# Designing a minibinder for a Tepidicaulis DUF306 protein

The target is a DUF306 domain-containing protein from Tepidicaulis: MKYAPLIAALFLLAACEPSASTENGADPSVLYEKKWLVTDVNGKPVSEESEAAFTFTESGRYGGNAGCNSLSGKAHFDGAEVRLDPGPMTKMACPDPFMAQEQAVIAALAATKTWEAEDGVLLFKDADGEPAIRFKAAPPAPASQSPYKDQ

The starting binder is: MKISDNMEVLAFLLYRKDGERYVDAYVRRKGKLQIMRGVFLGRDLEAFDNPDQVVEDVVELLKFIVANE

All structures and binding effects here are computed predictions, untested by experiment.

1. Does G42P+R43Y damage the binder's interface with the target? No, it likely benefits binding. Neither original loop residue holds a steady contact, whereas P42 rests on target P86 and G87, and Y43 on G87. Binder V58 also gains contact with target P88. Proline may steady the loop, though either mutation could explain the gain. Both carry forward.

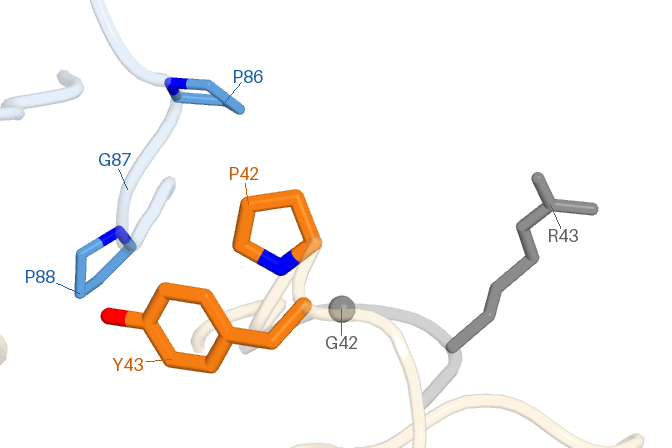
G42P+R43Y beside target P86, G87 and P88, with old side chains gray, new ones orange and target residues blue. Only one of the repeated predictions is pictured each time, with dashes for its possible hydrogen bonds; the text counts only contacts that most of the models share.

2. Does F40Y+L61N weaken binding? Yes, it is predicted to fall far below the best design so far. Binder F40 had a backbone hydrogen bond to target M89 and leaned on K91, while the binder's helix residue L61 lay against target S70, L71, S72 and P88. The variant has no reliable pose, so contacts cannot show what goes amiss.

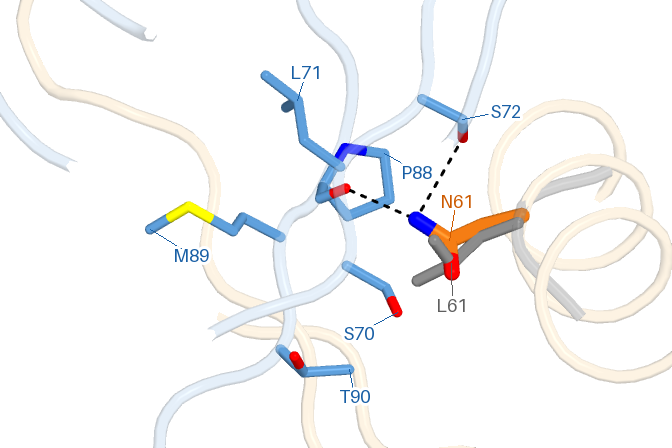
L61N near target S70, L71, S72 and P88.

3. Is D5K+F40V an improvement? No, it is a predicted regression. Binder position 5 has no lasting contact before or after, and V40 keeps the backbone bond to target M89 and the contact with K91. Valine offers less surface than phenylalanine, but the unchanged contacts leave the loss unexplained.

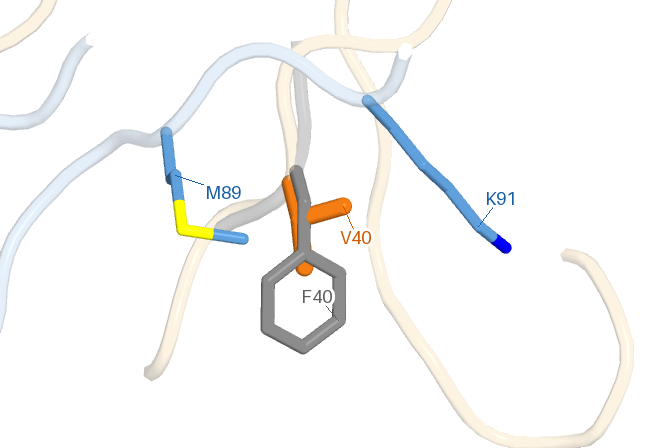
F40V beside target M89 and K91.

4. Is the L41P+L61A design a weaker or stronger partner? Far weaker, the prediction says. Both binder leucines touched target P88, and L61 also covered target S70 to S72. No dependable pose emerges without them. Proline restricts the backbone and alanine removes bulk, so either could contribute.

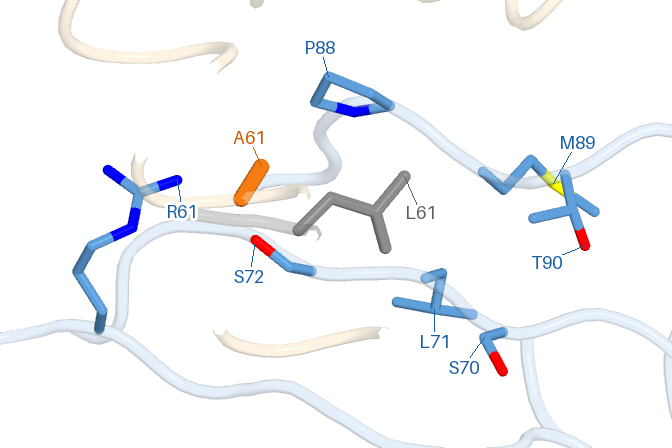
L61A facing target S70, L71, S72 and P88.

5. Does G38Y+Q53E weaken the interaction? Yes, the modeled interaction weakens. Both positions previously only grazed the target. Now Y38 lies against target M89 and T90, and E53 forms a salt bridge with target K74. The binder shifts, bringing its E20 and Y22 to target K91, and its V39 replaces F40 as the backbone partner of target M89. Binder F40 and L41 leave target K91 and P88, respectively. The new contacts apparently do not repay the rearrangement.

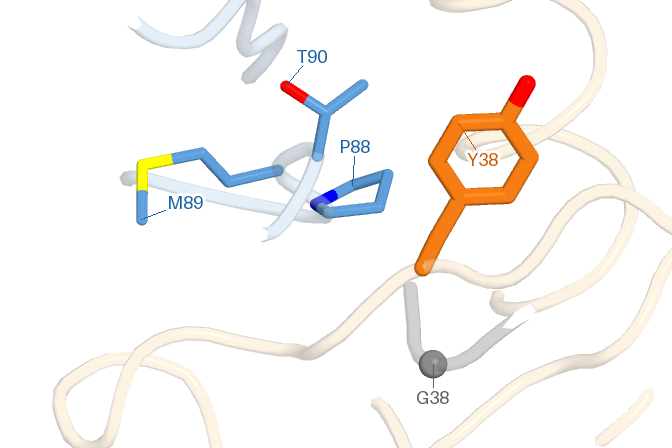
G38Y near target P88, M89 and T90, with the old binder laid onto the new pose.

6. Is F40L+F64I harmful or helpful to the complex? It is predicted to be harmful. Binder L40 keeps the same partners as F40. Binder F64 spread across target T55, T57, R61, Y62, G63 and S72, while I64 reaches only target G63, G64 and S72. A flat ring probably covers this glycine-containing strand surface better than a branched side chain, although position 40 may share the blame.

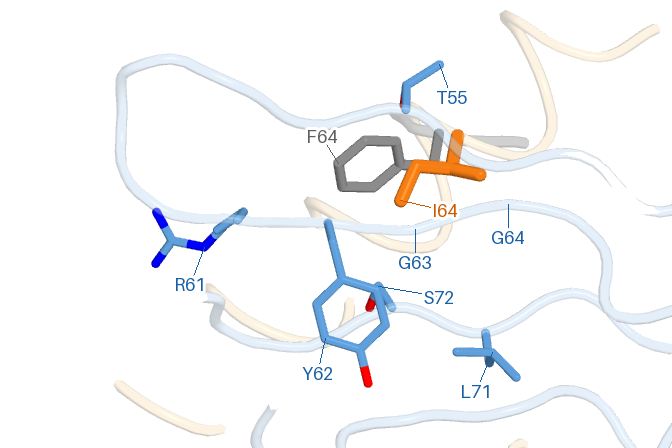
F64I over target T55, Y62, G63, G64 and S72.

7. Would L41I+F64N damage the interface? Yes, predicted binding suffers badly, and the binder cannot be placed with confidence. Isoleucine reshapes a side chain that touched target P88, while small, polar asparagine replaces the ring over target Y62 and G63. Losing the ring is the larger chemical change and the likelier cause.

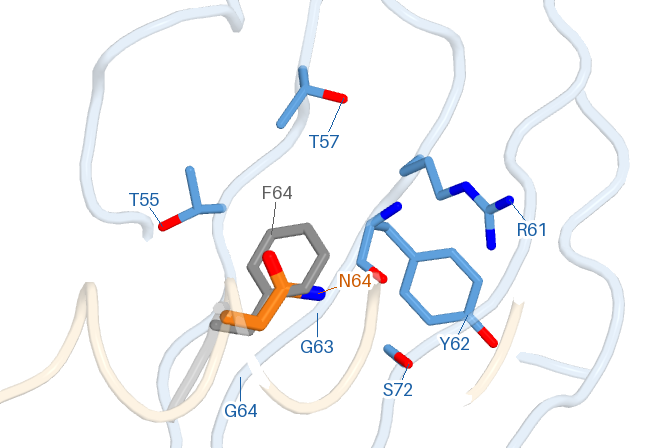
F64N laid onto the earlier pose, near target T55, Y62 and G63.

8. Does L61Y+F64T weaken binding? Yes, the computed loss is large, and the pose is uncertain. Tyrosine may crowd the space leucine filled between target S70 and P88, and threonine is probably too small to cover the phenylalanine's patch.

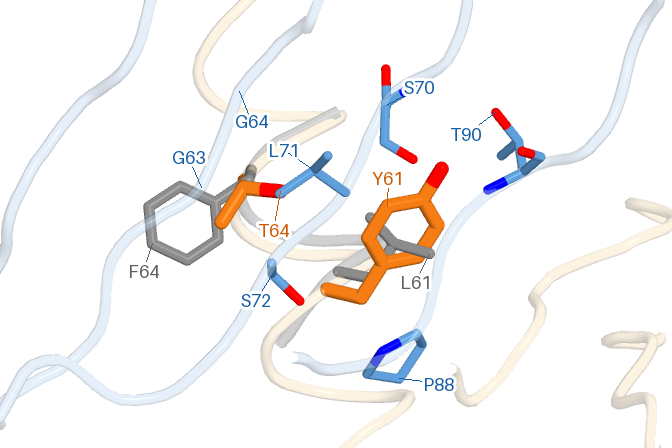
L61Y+F64T laid onto the earlier pose, near target G63, S70, S72 and P88.

9. Does E60L+F64P improve binding? No, it is a major predicted regression, with no trustworthy pose. Binder E60 sat against positively charged target R61, and leucine removes the complementary charge. Proline removes the ring at binder position 64 and may also distort the helix.

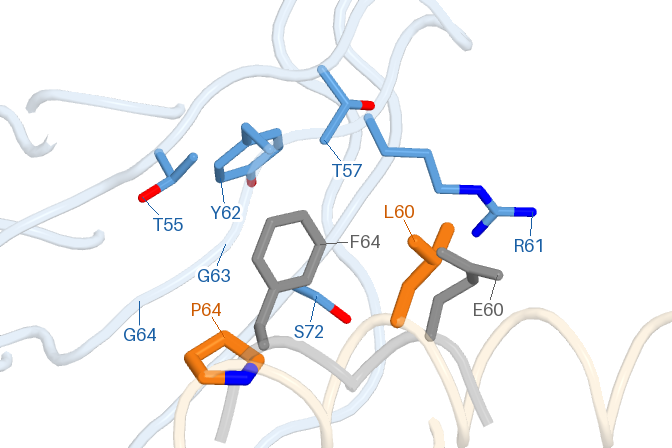
E60L+F64P laid onto the earlier pose, near target R61, Y62 and G63.

10. Does G38F+L61N make a weaker or stronger partner? Stronger, according to the prediction, and both mutations are kept. Binder F38 covers target P88, M89 and T90, where glycine offered almost nothing. N61 trades leucine's nonpolar contacts for hydrogen bonds to the target's S70 and S72 side chains and S70 and P88 backbone. The pose shifts: binder R37 and V39 form backbone bonds with target K91 and M89, replacing the bond from binder F40. Binder Y22 meets target K91, while binder L41 leaves target P88. L61N also appeared in design 2, so its value seems to depend on the accompanying mutation and the pose.

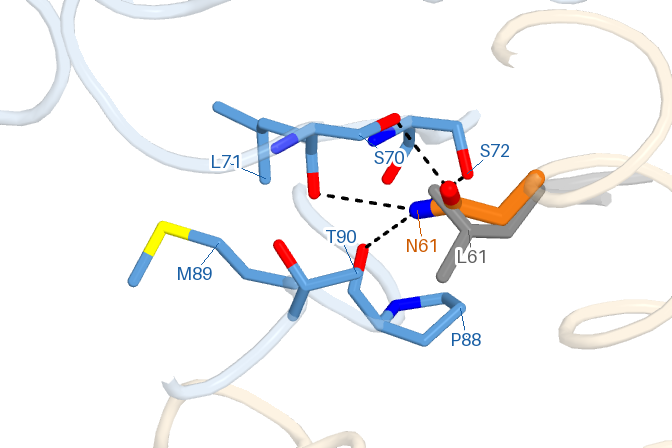
L61N among target S70, S72, P88 and M89.

11. Does D57K+F64S weaken the interaction? Yes, it is modeled as far weaker than design 10, now the best design so far. Binder D57 formed a salt bridge with target R61, which lysine would be expected to repel, and serine gives up the ring's broad coverage. With no reliable pose, both explanations remain inferences.

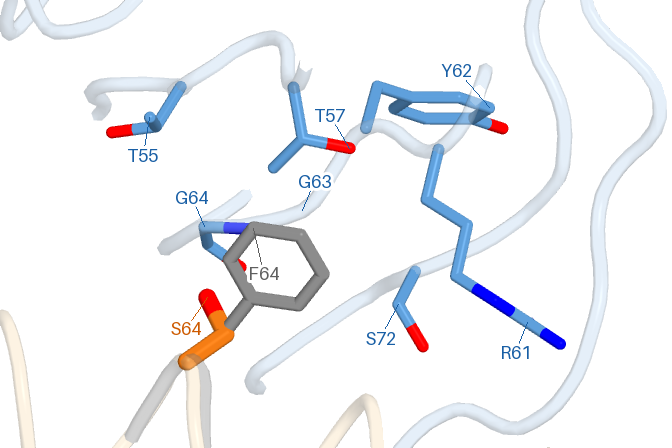
F64S laid onto the earlier pose, near target T57, R61, Y62 and G63.

12. Is K30H+D57Y harmful or helpful? Very harmful, by prediction. Binder position 30 makes no steady contact in either form. Y57 keeps the contact with target P88 and reaches K74, but loses the salt bridge to target R61. That missing charge pair is the likeliest cause.

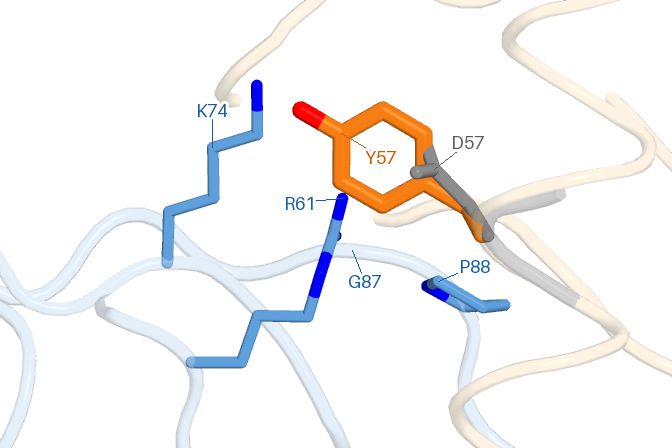
D57Y among target R61, K74, G87 and P88.

13. Does N61H+F64N damage the interface? Yes, binding is expected to suffer greatly. Binder H61 still hydrogen bonds to target S70, S72 and P88, though no longer to the S70 backbone. N64 bonds to target T55 and the G64 backbone but gives up most of the ring's contacts. At this position, hydrogen bonds seem a poor substitute for aromatic coverage.

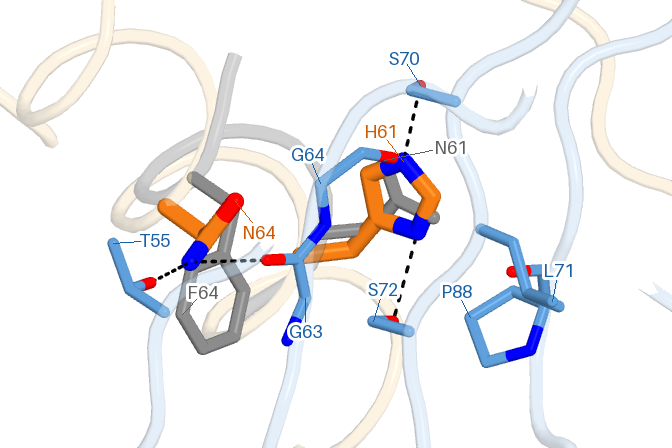
N61H+F64N near target T55, G64, S70, S72 and P88.

14. Does F40Y+L45P weaken binding? No, it greatly strengthens predicted binding, and both mutations carry forward. Binder F40 touched target G87 and P88, while Y40 touches only P88. Position 45 has no steady contact before or after. Nearby, binder L41 gains a backbone bond to target G87 and contact with M89, binder P42 regains target P86, and binder Y43 loses its hydrogen bond and contact with target D85. The pair may settle the loop against the target, but neither mutation is tested alone.

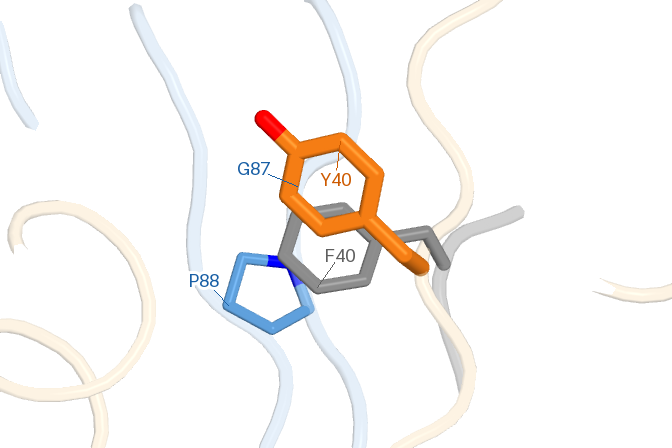
F40Y beside target G87 and P88.

15. Is N61A+F64M an improvement on this new best design? No, it is a steep predicted regression. Binder A61 loses all of asparagine's hydrogen bonds and touches only target P88. M64 keeps target Y62 and G63 but loses T57 and S72. Both losses plausibly matter.

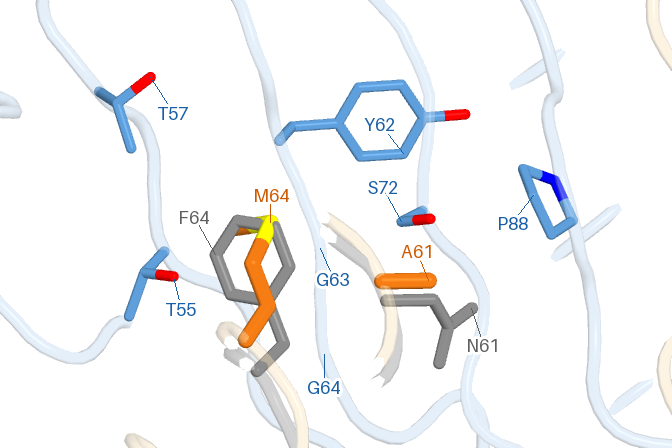
N61A+F64M near target Y62, G63, S72 and P88.

16. Is the R37L+N61L design a weaker or stronger partner? Weaker, as modeled. Binder L37 preserves the backbone bond to target K91. L61 fits against target S70 to S72, P88 and M89, but its side chain cannot hydrogen bond. Binder F38 loses target P88, while binder F64 gains target T55. In this pose the target's serines seem to prefer asparagine, though R37L may contribute.

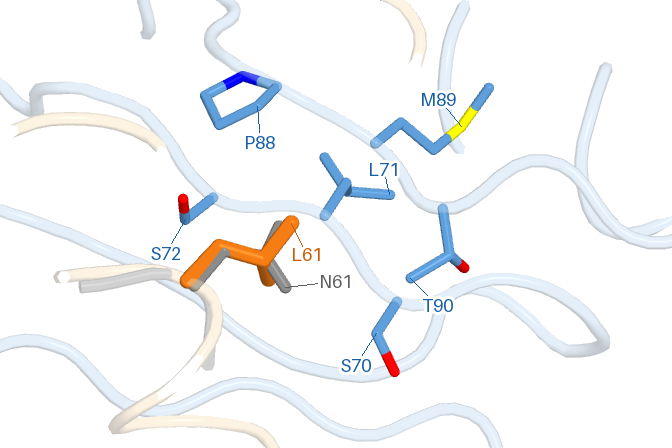
N61L among target S70, L71, S72, P88 and M89.

17. Does D57W+E60Q weaken the interaction? Yes, the predicted interaction is much weaker, with no convincing pose. Both mutations remove negative charge beside target R61, including a salt bridge, and tryptophan may be too bulky next to target P88.

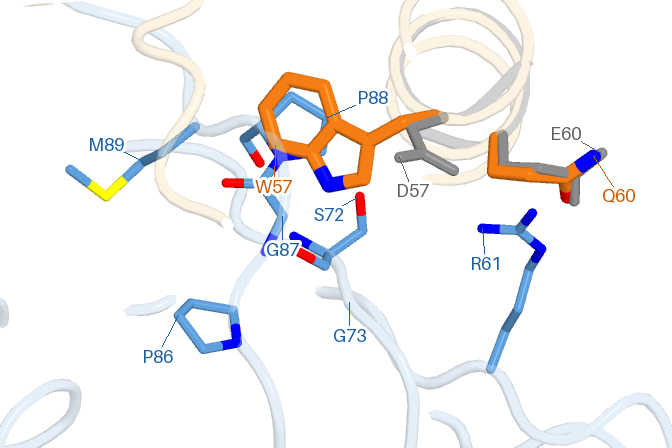
D57W+E60Q laid onto the earlier pose, near target R61, S72 and P88.

The best design overall is design 14, which carries G38F+F40Y+G42P+R43Y+L45P+L61N and is predicted to bind far better than the start: MKISDNMEVLAFLLYRKDGERYVDAYVRRKGKLQIMRFVYLPYDPEAFDNPDQVVEDVVENLKFIVANE

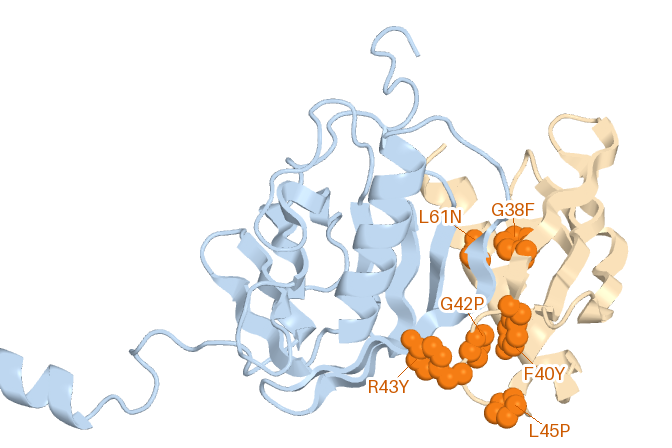
The final complex, with the target pale blue, the binder pale orange and side chains that differ from the start as orange spheres.

The predictions favor a binder that follows the target's P86 to K91 stretch with a strand and loop. Binder R37, V39 and L41 supply backbone hydrogen bonds, while the rings of F38, Y40, P42 and Y43 cover the neighboring surface. These rings arrive in paired mutations, so their individual worth is uncertain, and design 5 shows that an aromatic residue at 38 does not guarantee a gain.

On the binder's helix, the predictions favor aspartate at 57, flanked by acidic E56 and E60, facing target R61. They favor asparagine at binder position 61, provided the pose lets it bond to target S70, S72 and P88, and phenylalanine at 64 over target Y62 and G63. Avoid positive or bulky aromatic residues at binder position 57, and avoid giving up the ring at 64: every design that does either is predicted to bind worse, even when it makes new contacts.